# Mutating a nanobody against 6-carboxy-5,6,7,8-tetrahydropterin synthase

The surface this nanobody covered on bacterial 6-carboxy-5,6,7,8-tetrahydropterin synthase was mostly helical, with alanine and leucine side chains lying among charged ones and a loop at one edge. Every structure here, and every gain, loss or tie, came from computation rather than measurement.

Target sequence: MGTYLVSAEASFSAAHTLAGVDRCDRMHGHDWRIRLTVEVPEDKVGATGMAVDFRTVEALAAEAVADFDHRLLNELEAFKGVSPTAERVALEVSRRVRDRLEAALPEARLYEVEVWETPTYRVVYRP

Starting nanobody: QVQLVESGGGLVQPGRSLRLSCAASGYTLRYNLIAWYRQAPGKQRELVASIFSNGITHYADSVKGRFTISRDNGKNTVYLQMNSLKPEDTAVYYCNVPIENYWGQGTQVTVSS

Predicted complex (target, then binder):
């Protein structure tokens, strides 16, 4: 039995510092992009023929990063005491999506979160 | 410190309407997905409706077209308008903030002739 993978993206501009990393211990900013992918079994497709509403996946992605925009990530409670690496961002976005998923898309599971810190460098977190 | 207080439940006849309210204190509802759940006797709790901070909504199939979730950020309150009520809607209704796992104490809705 097959599955559908449905994705939506969100972006934010944020700065961070990474303690103990050469050249990255000073504050610097990025235009970050995330891609949220959810998985729906093919037998859960409803009468509309859609696996999920794309606007709901987009809302999950946007709400997961809404408080990151125009911030120094190090100052956010989610990253207190840790260096906000792309890996930590991916993990935190994943947690935020998972906490919402049953209430928003009960037929879906979180498949992966992709985080681009730069246009070409990405981290993928799969729960 | 954080409280979610549901109100507006009661006993009504089939076909009638009720409006539930969830008022929050100690927590600002405006920025997060808020959900209504219900639990009938002997059944598992089930999602009824949810509303994102940007206004996007989701409904269980059993209530689509009859129930409407809405938000008043100025009053820090989320509503569930329940129209065309059926006996199957009889349950305790709970307000929930999923990301924080906050729950109210619930309000009873009973639909019977």
């Amino acid at each position: 039995m097959g599955t559908y993978l449905v994705s939506a993206e969100a972006s934010f501009s944020a700065a961070h510092t990474l303690a103990g990393v050469d050249r990255c211990d000073r504050m610097h900013g990025h235009d970050w992009r995330i891609r949220l992918t959810v998985e729906v079994p093919e037998d859960k497709v409803g009468a509309t023929g859609m696996a999920v509403d794309f606007r709901t996946v987009e809302a999950l992605a946007a709400e997961a990063v809404a408080d990151f925009d125009h911030r120094l990530l190090n100052e956010l409670e989610a990253f207190k005491g840790v260096s906000p690496t792309a890996e930590r961002v991916a993990l935190e976005v994943s947690r935020r999506v998972r906490d919402r998923l049953e209430a928003a898309l009960p037929e879906a599971r979180l498949y992966e979160v992709e985080v681009w810190e730069t246009p070409t460098y990405r981290v993928v977190y799969r729960p | 410190q954080v409280q979610l207080v549901e109100s507006g439940g009661g006993l009504v006849q089939p076909g009638r309407s009720l409006r539930l309210s969830c008022a929050a204190s100690g927590y600002t509802l405006r920025y997060n997905l808020i959900a209504w759940y219900r639990q009938a006797p002997g059944k598992q709790r089930e999602l009824v409706a949810s509303i994102f901070s940007n206004g996007i909504t989701h409904y269980a199939d059993s209530v689509k077209g009859r129930f409407t979730i809405s938000r008043d950020n100025g009053k820090n309150t989320v509503y569930l308008q329940m129209n065309s009520l059926k006996p199957e809607d009889t349950a305790v209704y709970y307000c929930n903030v999923p990301i924080e796992n906050y729950w109210g104490q619930g309000t009873q809705v009973t639909v019977s002739s």

Numbering is sequential along each chain, not by an antibody scheme. Mutations are always in the binder, and each mutant was compared with the working design, meaning the best one so far.

## N32Q and I99F

The binder's Asn32 in CDR1 hydrogen-bonded to target Arg100, and its Ile99 in CDR3 lay against target Arg96, Asp99 and Arg100. The predicted verdict on enlarging both was much worse binding, so the starting design stayed. No reliable pose emerged. Crowding near Arg100 was plausible, but neither mutation could be singled out.

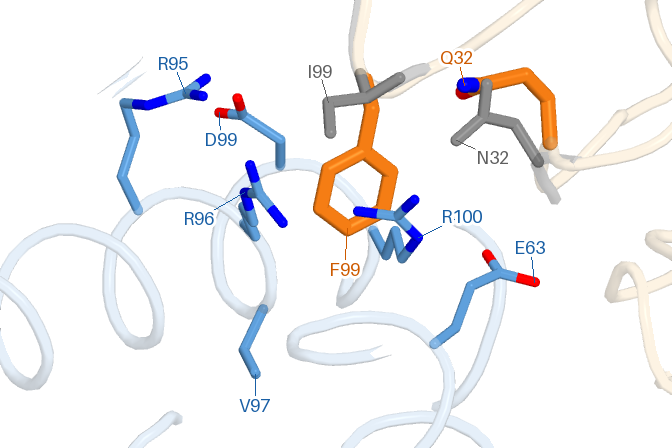
I99F and N32Q laid onto the earlier pose near target Glu63, Arg96 and Arg100, with old side chains gray, new ones orange and target residues blue. Throughout, dashed lines are the polar contacts of just the one model drawn; some don't hold up in repeat predictions, and the text doesn't count them.

## F52G

Phe52 in the binder's CDR2 rested on target Thr56, Ala59, Leu60 and Ala104. The F52G complex was predicted to bind far less tightly than the working design, and could not be modelled with confidence. Glycine has no side chain, so it probably left this largely nonpolar patch uncovered.

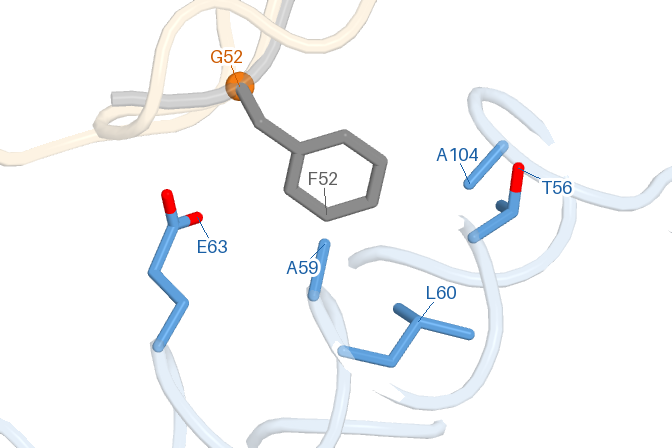
F52G laid onto the earlier pose beside target Thr56, Ala59, Leu60 and Ala104.

## I99A

This mutant shortened the binder's Ile99, which leaned on target Arg96, Asp99 and Arg100. On its own, I99A appeared to favor predicted binding, and it was carried forward. The alanine only grazed Asp99 and Arg100. Perhaps a bulky hydrocarbon had been a poor neighbor for charged groups that prefer water.

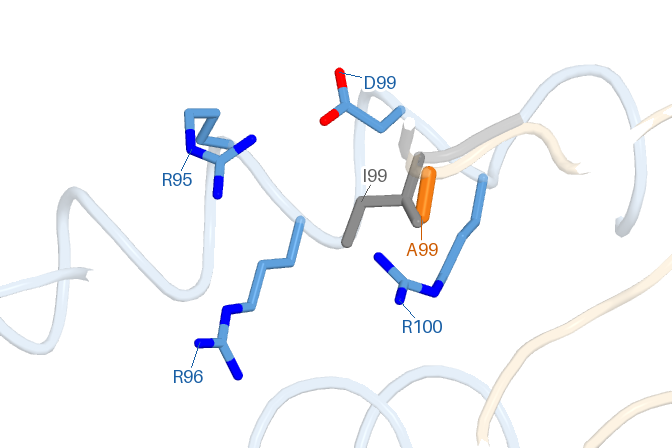
I99A with target Arg96, Asp99 and Arg100.

## N32D

Binder Asn32, the hydrogen-bond partner of target Arg100, became its acidic counterpart. The computed verdict was improved binding, and N32D joined the working design. The contacts did not explain this: Asp32 sat near the like-charged target Glu63, and binder Ile56 lost its contact with target Ala59. Longer-range attraction to Arg100 was only a possibility.

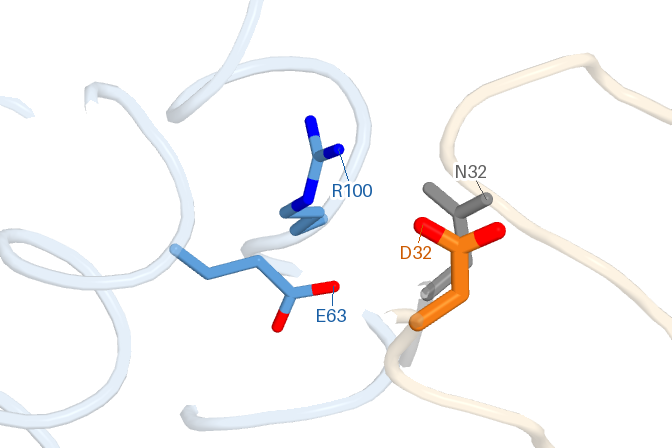
N32D with target Glu63 and Arg100.

## P98T

The binder's Pro98 in CDR3 sat against target Arg100. The P98T complex was expected to be much weaker than the working design's, and no dependable placement was found. Proline restricts the backbone, so its ring may have held the short loop in shape as well as touching the target.

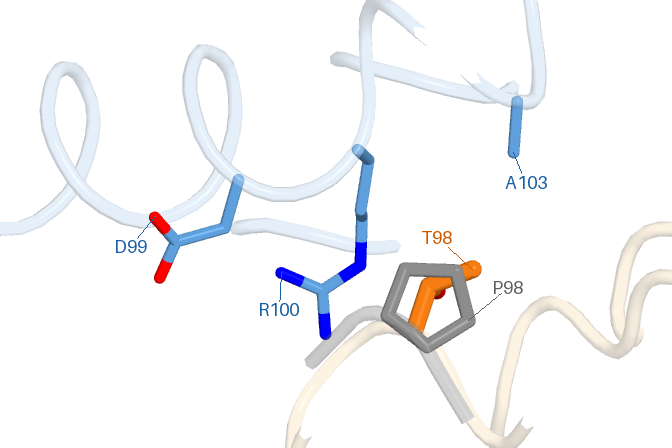
P98T near target Asp99, Arg100 and Ala103.

## H58N

His58, at the end of the binder's CDR2, lay against Pro106 in the target's loop. By itself, H58N looked neutral for predicted binding and was not kept. Asn58 hydrogen-bonded to target Thr56, while binder Ile56 regained target Ala59. These gains may have offset the lost ring contact.

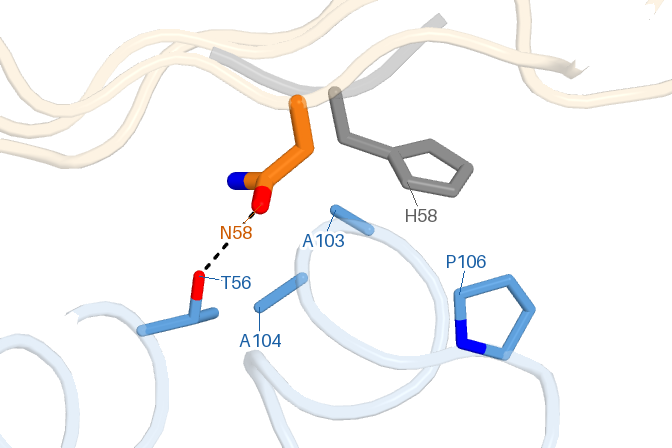
H58N with target Thr56, Ala104 and Pro106.

## Y31R and I56V

Binder Tyr31 in CDR1 only brushed target Glu63, and Ile56 in CDR2 rested on target Arg55. The pair's predicted verdict was better binding, and both were carried forward. Arg31 lightly touched target Glu63, Ala66 and Asp67, while Val56 contacted both Arg55 and Thr56. A positive charge near two acids could have helped, as could a closer fit by valine, but the effects were not separated.

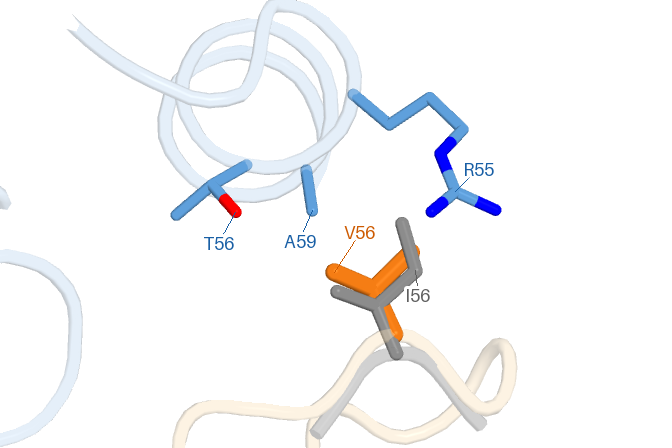
I56V with target Arg55, Thr56 and Ala59.

## R31N, I34V, F52L and V56I

In the binder, Arg31 skimmed target Glu63, Ala66 and Asp67, and Ile34 had no steady contact. Phe52 covered target Ala59, Leu60, Glu63 and Ala104, and Val56 met Arg55 and Thr56. This mutant was predicted to bind about as tightly as the working design, which stayed.

Asn31 rested on target Ala66, Val34 still made no steady contact, and Ile56 kept only Arg55. Leu52 covered Thr56, Ala59, Leu60 and Ala104, suggesting that this patch did not need an aromatic ring. Elsewhere, binder Asp32 formed a salt bridge with target Arg100, Leu33 gained target Ala103 and Ala104, and framework Leu47 lost target Pro106. Gains and losses may have cancelled.

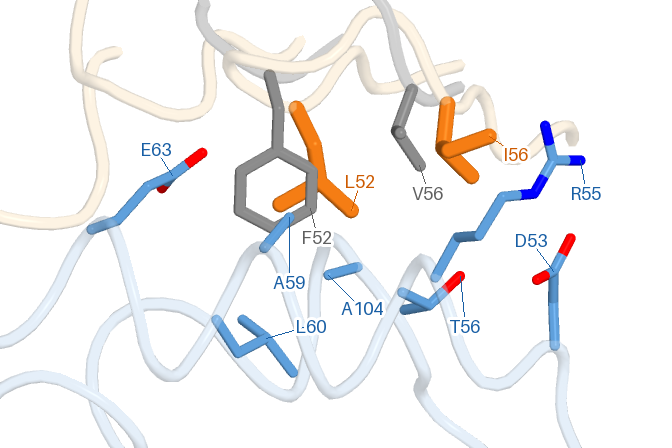
F52L and V56I with target Arg55, Thr56, Ala59, Leu60 and Ala104.

## R31Y, V56S, H58Y and A99F

Binder Arg31 and Ala99 touched the target lightly, near Glu63 and Arg100 respectively, while Val56 lay on target Arg55 and Thr56, and His58 on Pro106. Together, the mutations appeared to strongly disfavor predicted binding and were dropped. There was no trustworthy pose to inspect. Phenylalanine at binder position 99 had now featured in two heavy losses, though never alone.

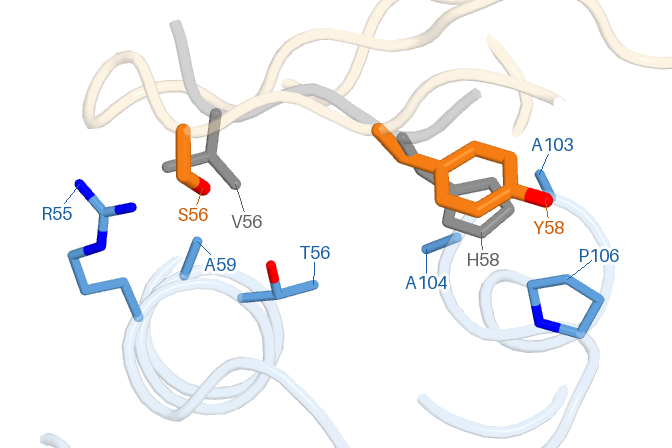
H58Y and V56S near target Arg55, Thr56, Ala104 and Pro106.

## N54A

Asn54 in the binder's CDR2 made only glancing contact with target Ala59. The computed verdict was essentially unchanged binding, so the working design stood. Ala54 had no steady contact, and the amide had probably contributed little.

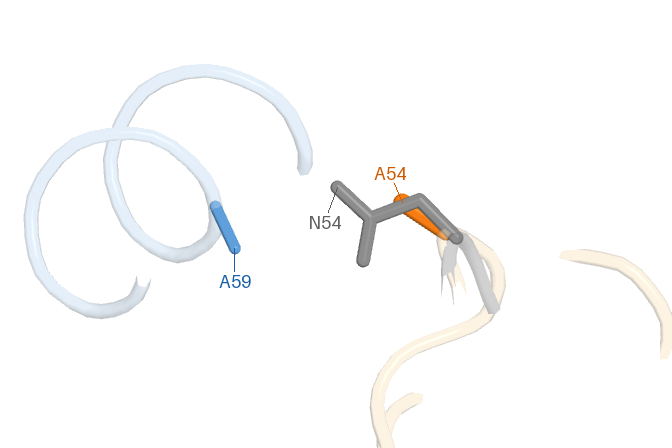
N54A beside target Ala59.

## R31Y, V56H, P98W and A99R

Binder Arg31 brushed the target around Glu63, Val56 met Arg55 and Thr56, Pro98 rested on Arg100, and Ala99 grazed Asp99 and Arg100. The mutant complex was predicted to be far weaker than the working design's, with no convincing pose. Losing the proline was a reasonable suspect given P98T, though added bulk or a new positive charge near target Arg100 could also have mattered.

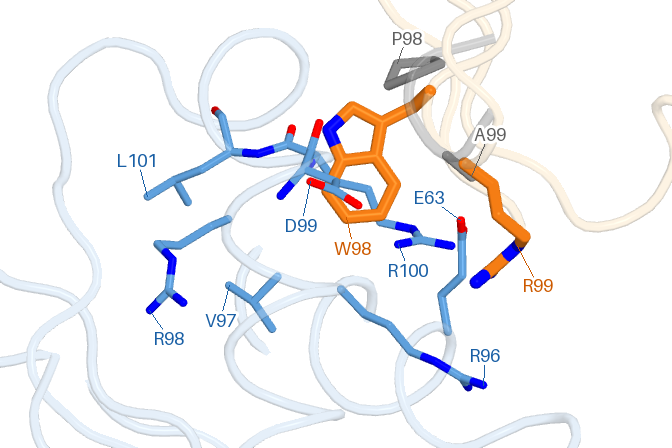
P98W and A99R laid onto the earlier pose near target Arg96, Asp99 and Arg100.

## L33F and S50N

The binder's Leu33 in CDR1 hydrogen-bonded through its backbone to target Glu63 and leaned on Arg100. Its Ser50 in CDR2 sat against target Ala103 and hydrogen-bonded to that residue's backbone. As a pair, the mutations appeared highly unfavorable for predicted binding and were discarded. The binder could not be placed reliably, perhaps because larger side chains disturbed these close contacts.

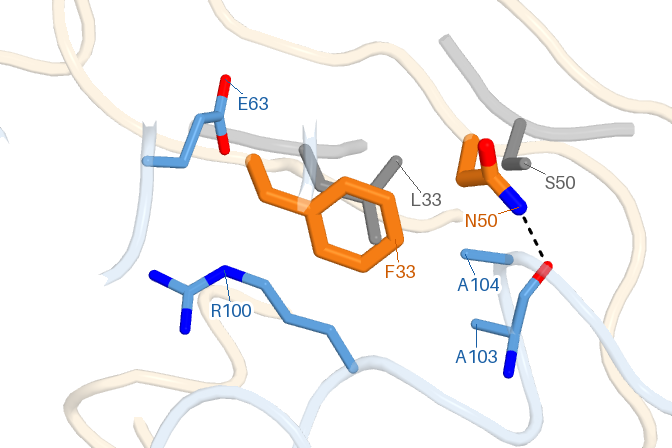
L33F and S50N near target Glu63, Arg100 and Ala103.

## L33F

Here only binder Leu33, the neighbor of target Glu63 and Arg100, was changed. The predicted verdict was much worse binding, again without a credible pose. L33F was thus enough for a large loss, leaving the effect of S50N unknown. The rigid ring probably did not fit the space leucine occupied.

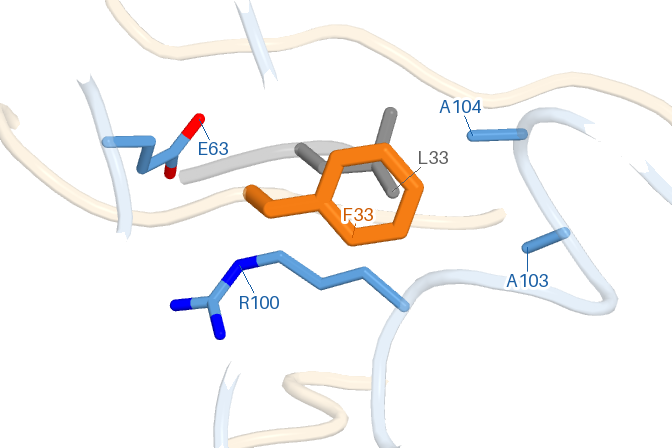
L33F near target Glu63, Arg100 and Ala104.

## A35S and F52S

Binder Ala35 just reached target Ala103, and Phe52 covered target Ala59, Leu60, Glu63 and Ala104. This mutant was expected to bind far more weakly than the working design, and its pose was uncertain. As with glycine, a small residue at position 52 probably left the nonpolar patch bare, although A35S may have contributed.

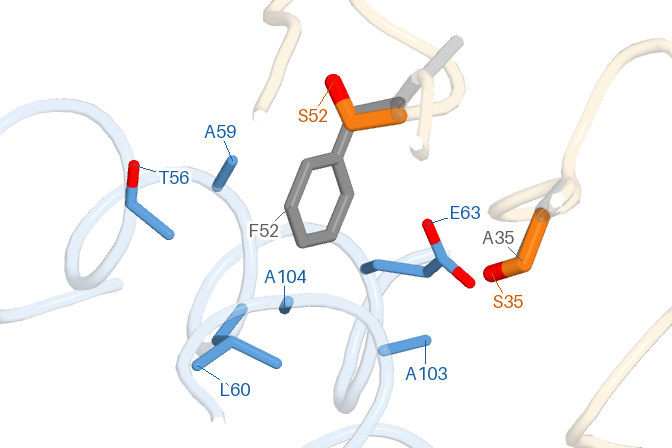
F52S and A35S laid onto the earlier pose near target Ala59, Leu60, Ala103 and Ala104.

## D32T, F52L, N54A and E100K

Binder Asp32 sat near the like charge of target Glu63, Phe52 covered the patch around Leu60, and Asn54 grazed Ala59. The binder's Glu100 in CDR3 had no steady contact. Taken together, the four appeared to favor predicted binding, and all were carried forward.

Thr32 lightly touched target Glu63 and Arg100, and Leu52 rested on Ala59, Leu60 and Ala104. Ala54 grazed Ala59, while Lys100 made no steady contact. Binder Leu33 gained target Ala104, and Ser53 recovered the backbone and side-chain hydrogen bonds to Glu63 seen in the starting design. Removing a nearby negative charge may have eased that arrangement, but no one mutation could take the credit.

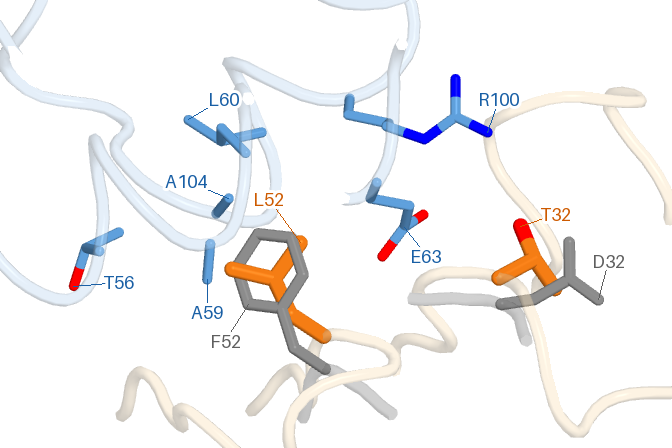
F52L and D32T with target Ala59, Leu60, Glu63, Arg100 and Ala104.

## H58N in the Leu52 background

Binder His58 now lay against target Ala104 and Pro106. The computed verdict on H58N was roughly steady binding, so histidine stayed. Asn58 kept Ala104, lost Pro106 and hydrogen-bonded to the backbone of target Ala103. Again, a polar contact seemed to make up for lost packing.

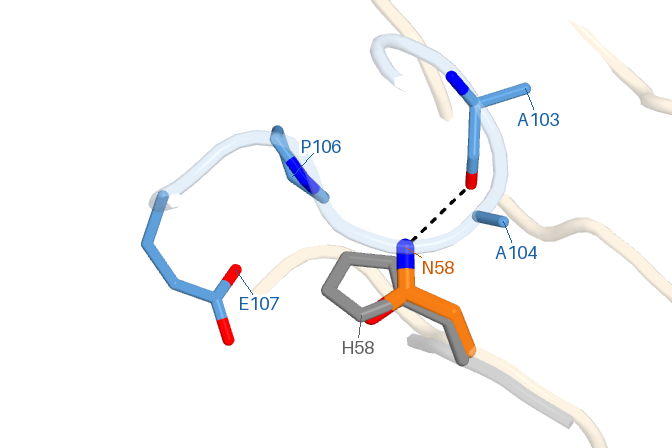
H58N with target Ala103, Ala104 and Pro106.

## What this target wants from a binder

The best design overall carried Y31R, N32T, F52L, N54A, I56V, I99A and E100K. It was predicted to bind far better than the starting nanobody, with a confidently modelled interface.

Final nanobody: QVQLVESGGGLVQPGRSLRLSCAASGYTLRRTLIAWYRQAPGKQRELVASILSAGVTHYADSVKGRFTISRDNGKNTVYLQMNSLKPEDTAVYYCNVPAKNYWGQGTQVTVSS

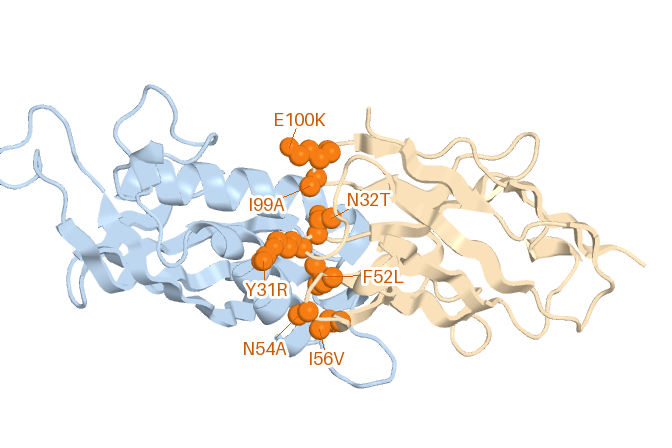
The whole final complex, with the target pale blue, the binder pale orange and side chains that differ from the start as orange spheres.

The predictions favored a sizeable hydrophobic side chain at binder position 52, either leucine or phenylalanine, over target Ala59, Leu60 and Ala104. They also favored leucine at 33, which lay against target Arg100 and Ala104 while its backbone bonded to Glu63.

Around these, binder Ser53 hydrogen-bonded to target Glu63, Ser50 bonded to the backbone of Ala103, and Leu47 rested on Ala103, though none was tested alone. Valine or isoleucine at 56 suited the helix near target Arg55 and Thr56. Position 58 accepted histidine or asparagine, and 54 asparagine or alanine.

In CDR3, the predictions favored proline at 98 and alanine at 99, facing the target's charged Asp99 and Arg100. They argued against glycine at 52, phenylalanine at 33 and threonine at 98. Serine at 52 and large residues at 98 or 99 also looked risky, although that evidence came only from combined mutations.